Fitting a minibinder to a helical face of a DUF3791 protein

How does a small helical protein grip a surface where oily and charged side chains lie side by side? The target, a DUF3791 domain-containing protein from Bacillota, presents aromatic and aliphatic groups among arginines and glutamates. A partner must cover the former without stranding the latter away from water.

Target sequence: MSEQEELTFMQTRLIRLASEEWHMPVERVVELFRKADVFDYIETGYGIFHCEGDEAVLEDIAEFLERKGISVNA

Starting minibinder, 91 residues: MSSKEEIIELIEKLIGKLKSFEGREKLKESELEEIKEEIDVIAKKVYQRYGLEEALKFIRIMQEAGKDRDFEKIRKEKEKQLEKLEKEENQ

The two are predicted to dock like this:
């Protein structure tokens, strides 16, 4: 699998996991990710993120969104 | 390298696995993880073939089917993928 395919898989998987963890539709997750440049954040950090557990990566993304003024938790 | 036929075959494999669990009250954690992994693989292939919007629709349908244990939603998604194959071949 190419690096681009691995990144796409990770981004797609994180969208599903975020949808389930944050209790929002996948379309809303993508809207937030686009607005805050989360896809770019994941790509830049891929080397670290693919070595972490999914839950840790989701926490990192939630903190990144929070720093941009977007809350995904209650 | 993902073809329409490959996506349809993966959905058929997923349906067969889900039917093998029919009648059980709950699934083992490993079985649930396998199902979710197969969903993620199909979603990636749909994304590569048809774009992100279609992958999101697929994920949402699978999430709803999992909550309801509603195999009809999964079969309808397979029929939709077959329709896309037929339209592309006719153009």
């Amino acid at each position: 699998m190419s690096e681009q395919e691995e990144l796409t898989f990770m981004q797609t998987r994180l969208i599903r996991l975020a949808s389930e963890e944050w209790h929002m539709p996948v379309e809303r997750v993508v809207e937030l990710f686009r607005k805050a440049d989360v896809f770019d954040y994941i790509e830049t950090g891929y080397g670290i993120f693919h070595c972490e557990g999914d839950e840790a990566v989701l926490e990192d993304i939630a903190e990144f969104l929070e720093r941009k003024g977007i809350s995904v938790n209650a | 390298m993902s073809s329409k036929e490959e996506i349809i075959e993966l959905i058929e494999k997923l349906i067969g696995k889900l039917k093998s669990f029919e009648g059980r009250e709950k699934l083992k954690e490993s079985e649930l993880e396998e199902i979710k992994e197969e969903i993620d693989v199909i979603a990636k292939k749909v994304y590569q073939r048809y774009g992100l919007e279609e992958a999101l629709k697929f994920i949402r349908i699978m999430q709803e089917a999992g909550k309801d244990r509603d195999f009809e939603k999964i079969r309808k998604e397979k029929e939709k993928q077959l329709e896309k194959l037929e339209k592309e071949e006719n153009q």

All the structures and effects described here are predictions from a model, and none has been tested by experiment. The binder meets the target with its second and third helices, and each design is made from the running best.

1. The edit L52->F replaces a leucine in binder helix 3 that rests against target V30. It is predicted to disfavor binding, and the starting design stays. The phenylalanine reaches target I15 and R34 as well as V30, so the contacts alone do not explain the loss. A rigid ring may fit less comfortably here than leucine.

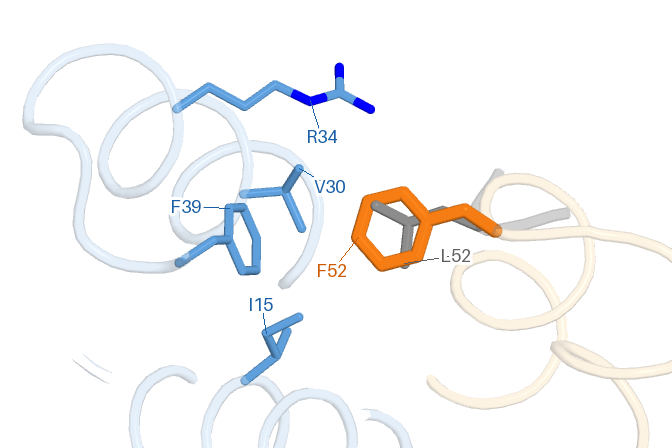
L52->F near target I15, V30, R34 and F39, with the old side chain gray, the new one orange and the target's residues blue. Only one of the repeated predictions is pictured each time, with dashes for its possible hydrogen bonds; the text follows the consensus of the predictions, so the two can differ.

2. This design combines V41->M, K44->V and Q63->R. In binder helix 2, V41 grazes target F9 and K44 lies against it; in helix 3, Q63 brushes target R16, S19, E20 and V26. Applied to the running best, the edits strongly disfavor predicted binding and are dropped. The model finds no reliable placement for the binder, so no new contacts can be read and no single edit blamed.

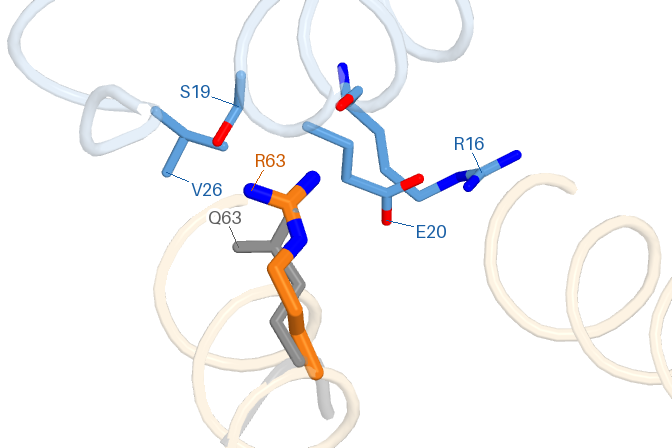
Q63->R near target R16, S19, E20 and V26, with the variant laid onto the earlier design's pose.

3. The edit L56->V shortens a helix 3 side chain that touches target V26, E27 and V30. According to the prediction, the variant binds better than the running best, which it replaces. Valine keeps V26 and E27, and binder L52 now meets target F39. A smaller residue probably lets the helix settle more closely.

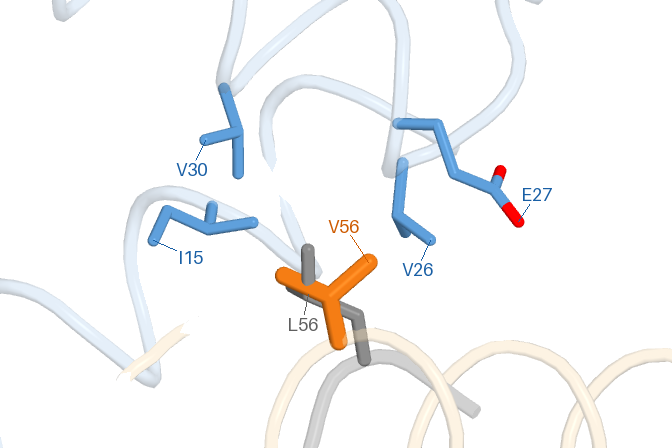
L56->V near target I15, V26, E27 and V30.

4. The edit K44->F exchanges a helix 2 lysine, now lying along target T8 and F9, for an aromatic ring. The computed comparison places it above the running best, and it is kept. The ring covers target M1, E5, T8 and F9, while binder Q48 and Q63 gain hydrogen bonds to target E5 and S19, respectively. An uncharged side chain plausibly suits this patch better than lysine, whose charge is costly to shield from water.

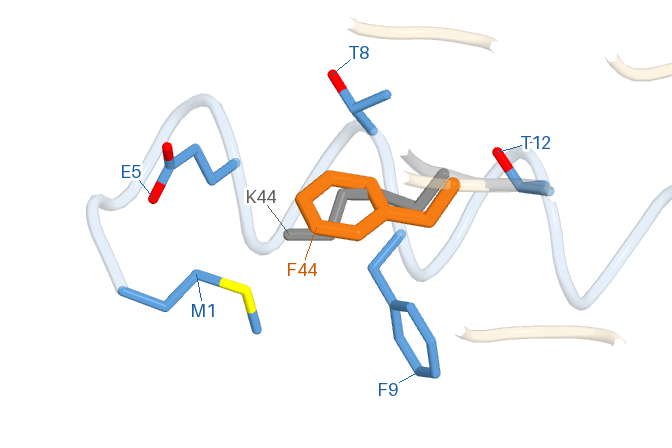
K44->F near target M1, E5, T8, F9 and T12.

5. The edit E53->D shortens a helix 3 glutamate that forms a salt bridge with target R34. I'd call it neutral for predicted binding, and the running best is unchanged. Aspartate makes the same bridge, presumably because the flexible arginine can accommodate either length.

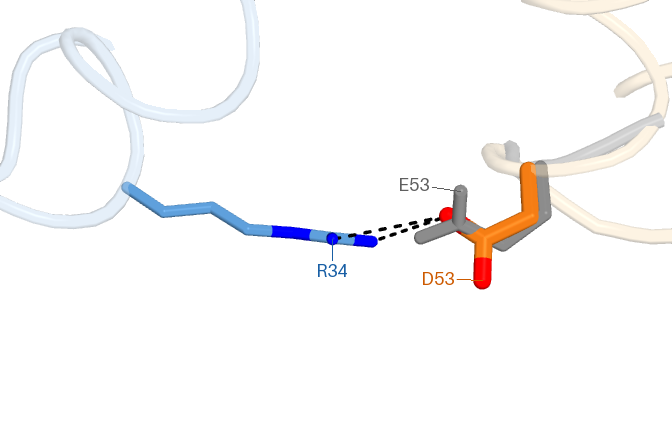
E53->D near target R34.

6. Here K36->G and K78->A accompany E53->D. Binder K36, in helix 2, pairs with target E20 but also presses against the like-charged target R16. E53 bridges to target R34, and K78, in helix 4, has no lasting target contact. Together the edits are predicted to favor binding, and all are carried forward. The backbone of G36 hydrogen-bonds to R16, and D53 keeps its bridge. Binder F44 adds target T12, and binder Q63 gains a hydrogen bond to E20. Relief of repulsion near R16 is a plausible reason, particularly as E53->D was neutral alone, but K36->G is not isolated.

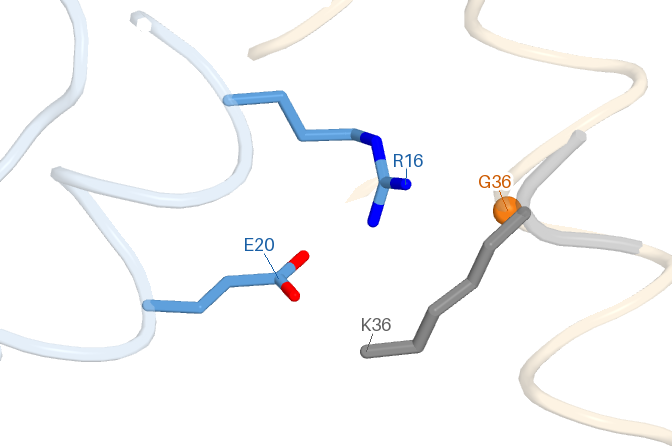
K36->G near target R16 and E20.

7. The edit D53->N removes the charge that pairs with target R34. Applied to the running best, it is computed to be about binding-neutral and is not kept. Asparagine only skims R34, and contacts of binder F44 with target T12 and binder V56 with target V30 lapse. The salt bridge seems to contribute little, as is common where water competes for both charges.

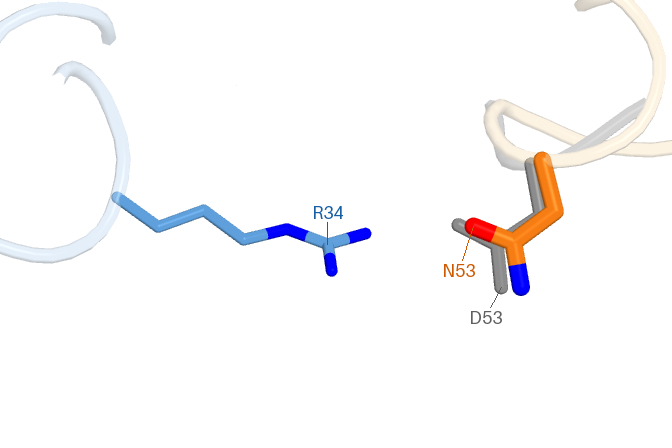
D53->N near target R34.

8. This design makes E6->I, Q48->L and R60->H. Binder E6, in helix 1, has no persistent target contact. Q48, in helix 2, hydrogen-bonds to target E5, and R60, in helix 3, lies against target V26 and E27, forming a salt bridge with the latter. According to the prediction, the variant binds better and becomes the running best. L48 rests against E5, H60 touches and hydrogen-bonds to E27, and I6 stays off the interface. Close fit may matter more than charge pairing around these glutamates, though the edits' shares cannot be separated.

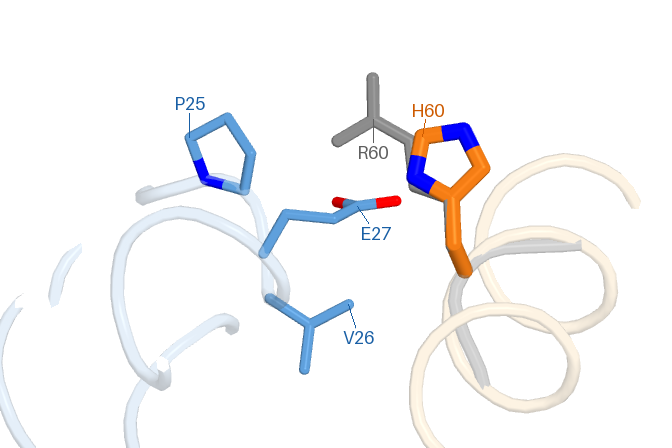
R60->H near target P25, V26 and E27.

9. The edit F44->T puts a small polar residue in place of the ring spanning target M1, E5, T8, F9 and T12. The computed comparison places it about level with the running best, so F44 stays. Threonine retains only T8 and F9, but binder K45 forms a salt bridge with E5, which may compensate. The ring thus appears dispensable, and the earlier gain here may owe something to removing the lysine.

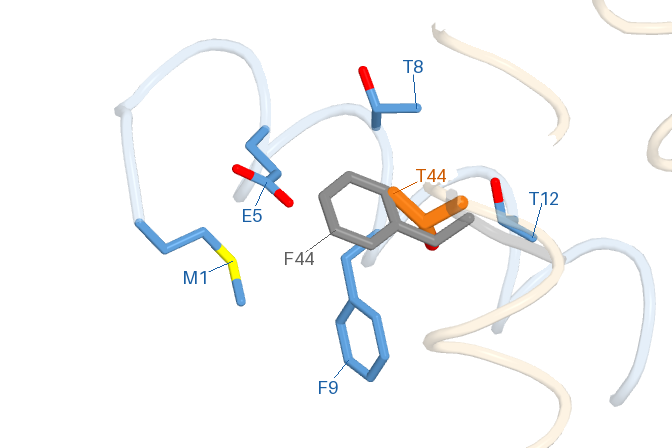
F44->T near target M1, E5, T8, F9 and T12.

10. The edit Y47->W enlarges a helix 2 aromatic that leans on target T8. I'd call it neutral in the prediction, and tyrosine is retained. Tryptophan extends to target Q11, T12 and F39, yet the wider contact brings no clear benefit, for reasons the contacts do not reveal.

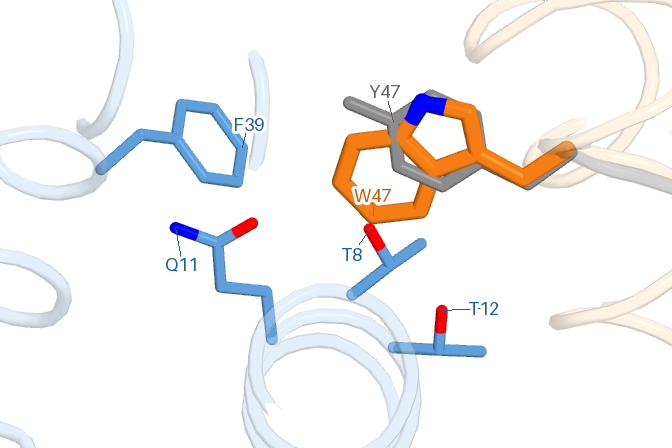
Y47->W near target T8, Q11, T12 and F39.

11. The edits D40->A, F44->V and L52->K come together. Binder D40, in helix 2, touches target F9 and forms salt bridges with target R13 and R16; F44 covers the target patch from M1 to T12, and L52 meets target F39. The set is predicted to disfavor binding strongly and is discarded. The binder adopts a different pose: A40 touches target Q11 and makes a backbone hydrogen bond with T12, V44 moves to target T12, I15 and V26, and K52 has no stable partner. Losing the arginine bridges while charging a nonpolar contact probably unseats the original arrangement.

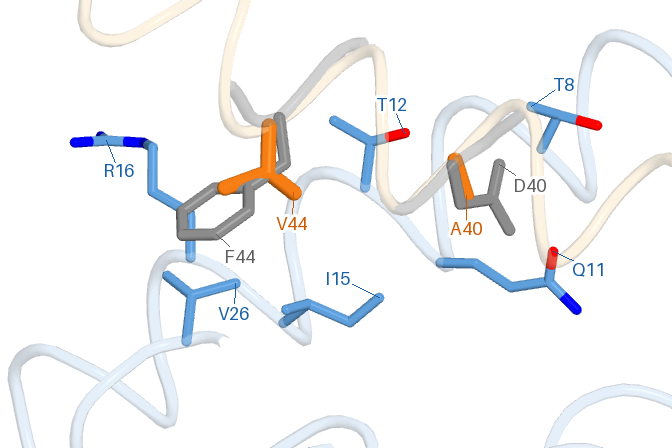
F44->V and D40->A near target T8, Q11, T12, I15, R16 and V26, with the old binder laid onto the new pose.

12. This design introduces E37->Y, F44->W and L52->F. Binder E37, in helix 2, lightly contacts target R13 and R16, F44 covers the patch around target F9, and L52 touches target F39. Applied to the running best, the edits disfavor predicted binding and are set aside. Y37 reaches F9, W44 hydrogen-bonds to target T8 and the backbone of target E5, and F52 contacts target I15, V30 and F39. However, binder L48, V56 and Q63 lose their links to target E5, V26 and E20, respectively. The added bulk may prop the surfaces apart, and L52->F was already unfavorable alone.

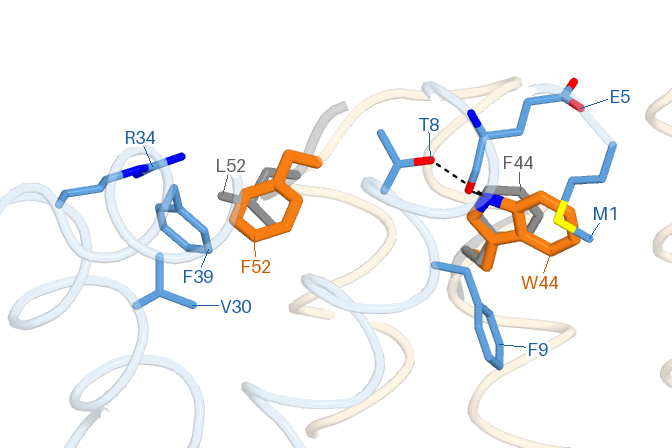
F44->W and L52->F near target M1, E5, T8, F9, V30, R34 and F39.

13. The edits D40->M, V41->A and L52->I alter the aspartate that bridges target R13 and R16, a valine against target F9 and the leucine against target F39. According to the prediction, the variant binds far worse than the running best and is not kept. Its position on the target is too uncertain to yield contacts. Leaving the arginines without their acidic partner is a likely cause, though the other edits may contribute.

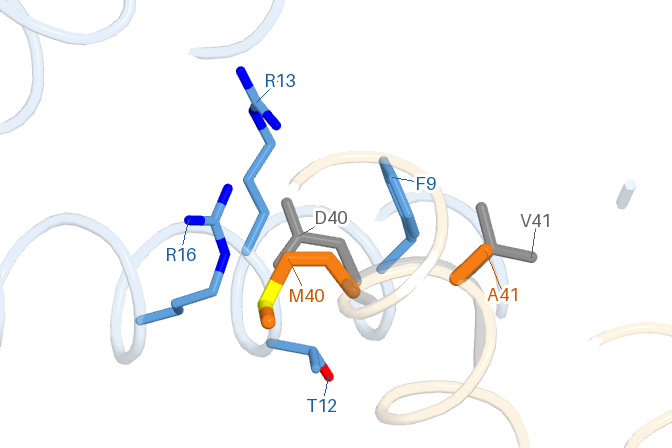
D40->M and V41->A near target F9, T12, R13 and R16, with the variant laid onto the earlier design's pose.

14. This design combines A43->H, D53->E and V56->Y. Binder A43, in helix 2, just reaches target T12, D53 pairs with target R34, and V56 sits against target V26 and E27. The computed comparison places it far below the running best, which stands. No dependable pose emerges. Since glutamate and aspartate were interchangeable at position 53, crowding by histidine, tyrosine or both is the likelier explanation.

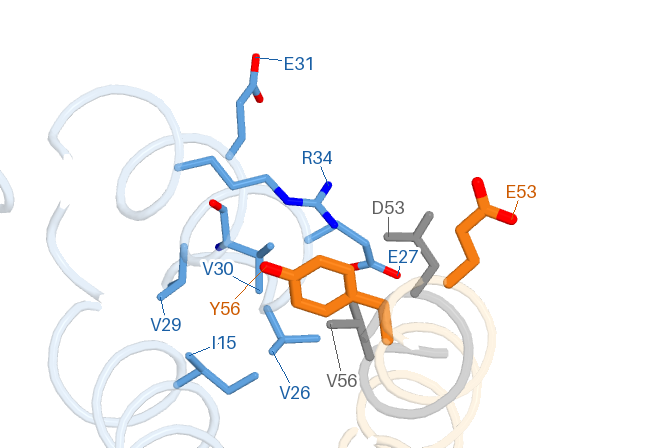
V56->Y and D53->E near target I15, V26, E27, V29, V30, E31 and R34, with the variant laid onto the earlier design's pose.

15. The edit V56->A trims the side chain that contacts target V26 and E27. I'd call it neutral for predicted binding, and valine stays. Alanine makes only glancing contact with these residues and target V30. With leucine less favorable than either, avoiding bulk seems to matter more here than filling space.

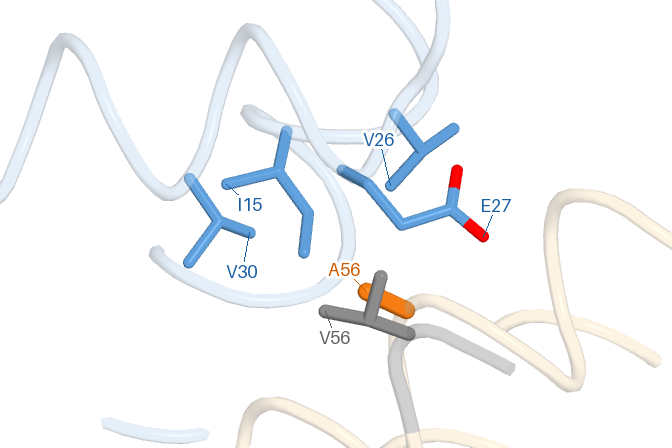
V56->A near target I15, V26, E27 and V30.

16. The edits D40->N, F44->Y and Y47->F change the partner of target R13 and R16, the ring over the target F9 patch and the ring against target T8. Together they are predicted to disfavor binding and are dropped. N40 still touches both arginines and hydrogen-bonds to R16, but the salt bridges and its F9 contact are gone. Y44 no longer reaches target M1, F47 keeps T8, and binder V41 loses F9. The missing charge is the most plausible cause, although it is not tested alone.

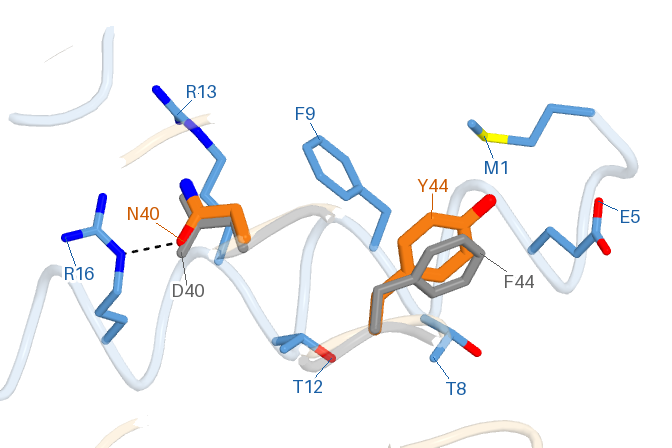
F44->Y and D40->N near target M1, E5, T8, F9, T12, R13 and R16.

The best design overall is design 8, which carries E6->I, K36->G, K44->F, Q48->L, E53->D, L56->V, R60->H and K78->A. It is predicted to bind far better than the start, with a confidently modelled interface.

Final sequence: MSSKEIIIELIEKLIGKLKSFEGREKLKESELEEIGEEIDVIAFKVYLRYGLDEAVKFIHIMQEAGKDRDFEKIRKEAEKQLEKLEKEENQ

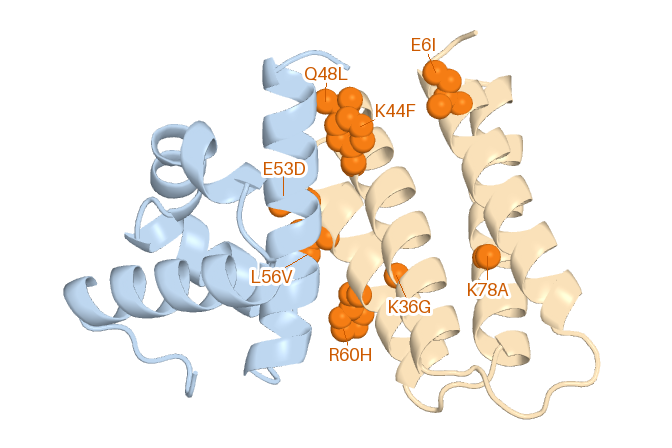
The final complex, with the target pale blue, the binder pale orange and the side chains that differ from the start as orange spheres.

The predictions favor an acidic residue at binder position 40, facing target R13 and R16. Every design lacking it fares worse, though always with other edits present. Nearby, the favored design has glycine at binder position 36, where lysine had crowded R16. Binder V41, F44, Y47 and L48 cover the target surface around E5, T8 and F9. Position 44 does better with phenylalanine than lysine but also accepts threonine, and position 47 takes tyrosine or tryptophan.

On helix 3, the predictions favor leucine over phenylalanine at 52, against target F39, and a small valine or alanine at 56, beside target V26 and E27. Binder I59 supplies packing against target I15, R16 and V26, while H60 hydrogen-bonds to target E27 and Q63 to target S19 and E20. Position 53, opposite target R34, works with or without a charge. The changes to avoid are loss of the charge at 40, bulk at 52 or 56, and enlarging side chains merely to touch more of the target.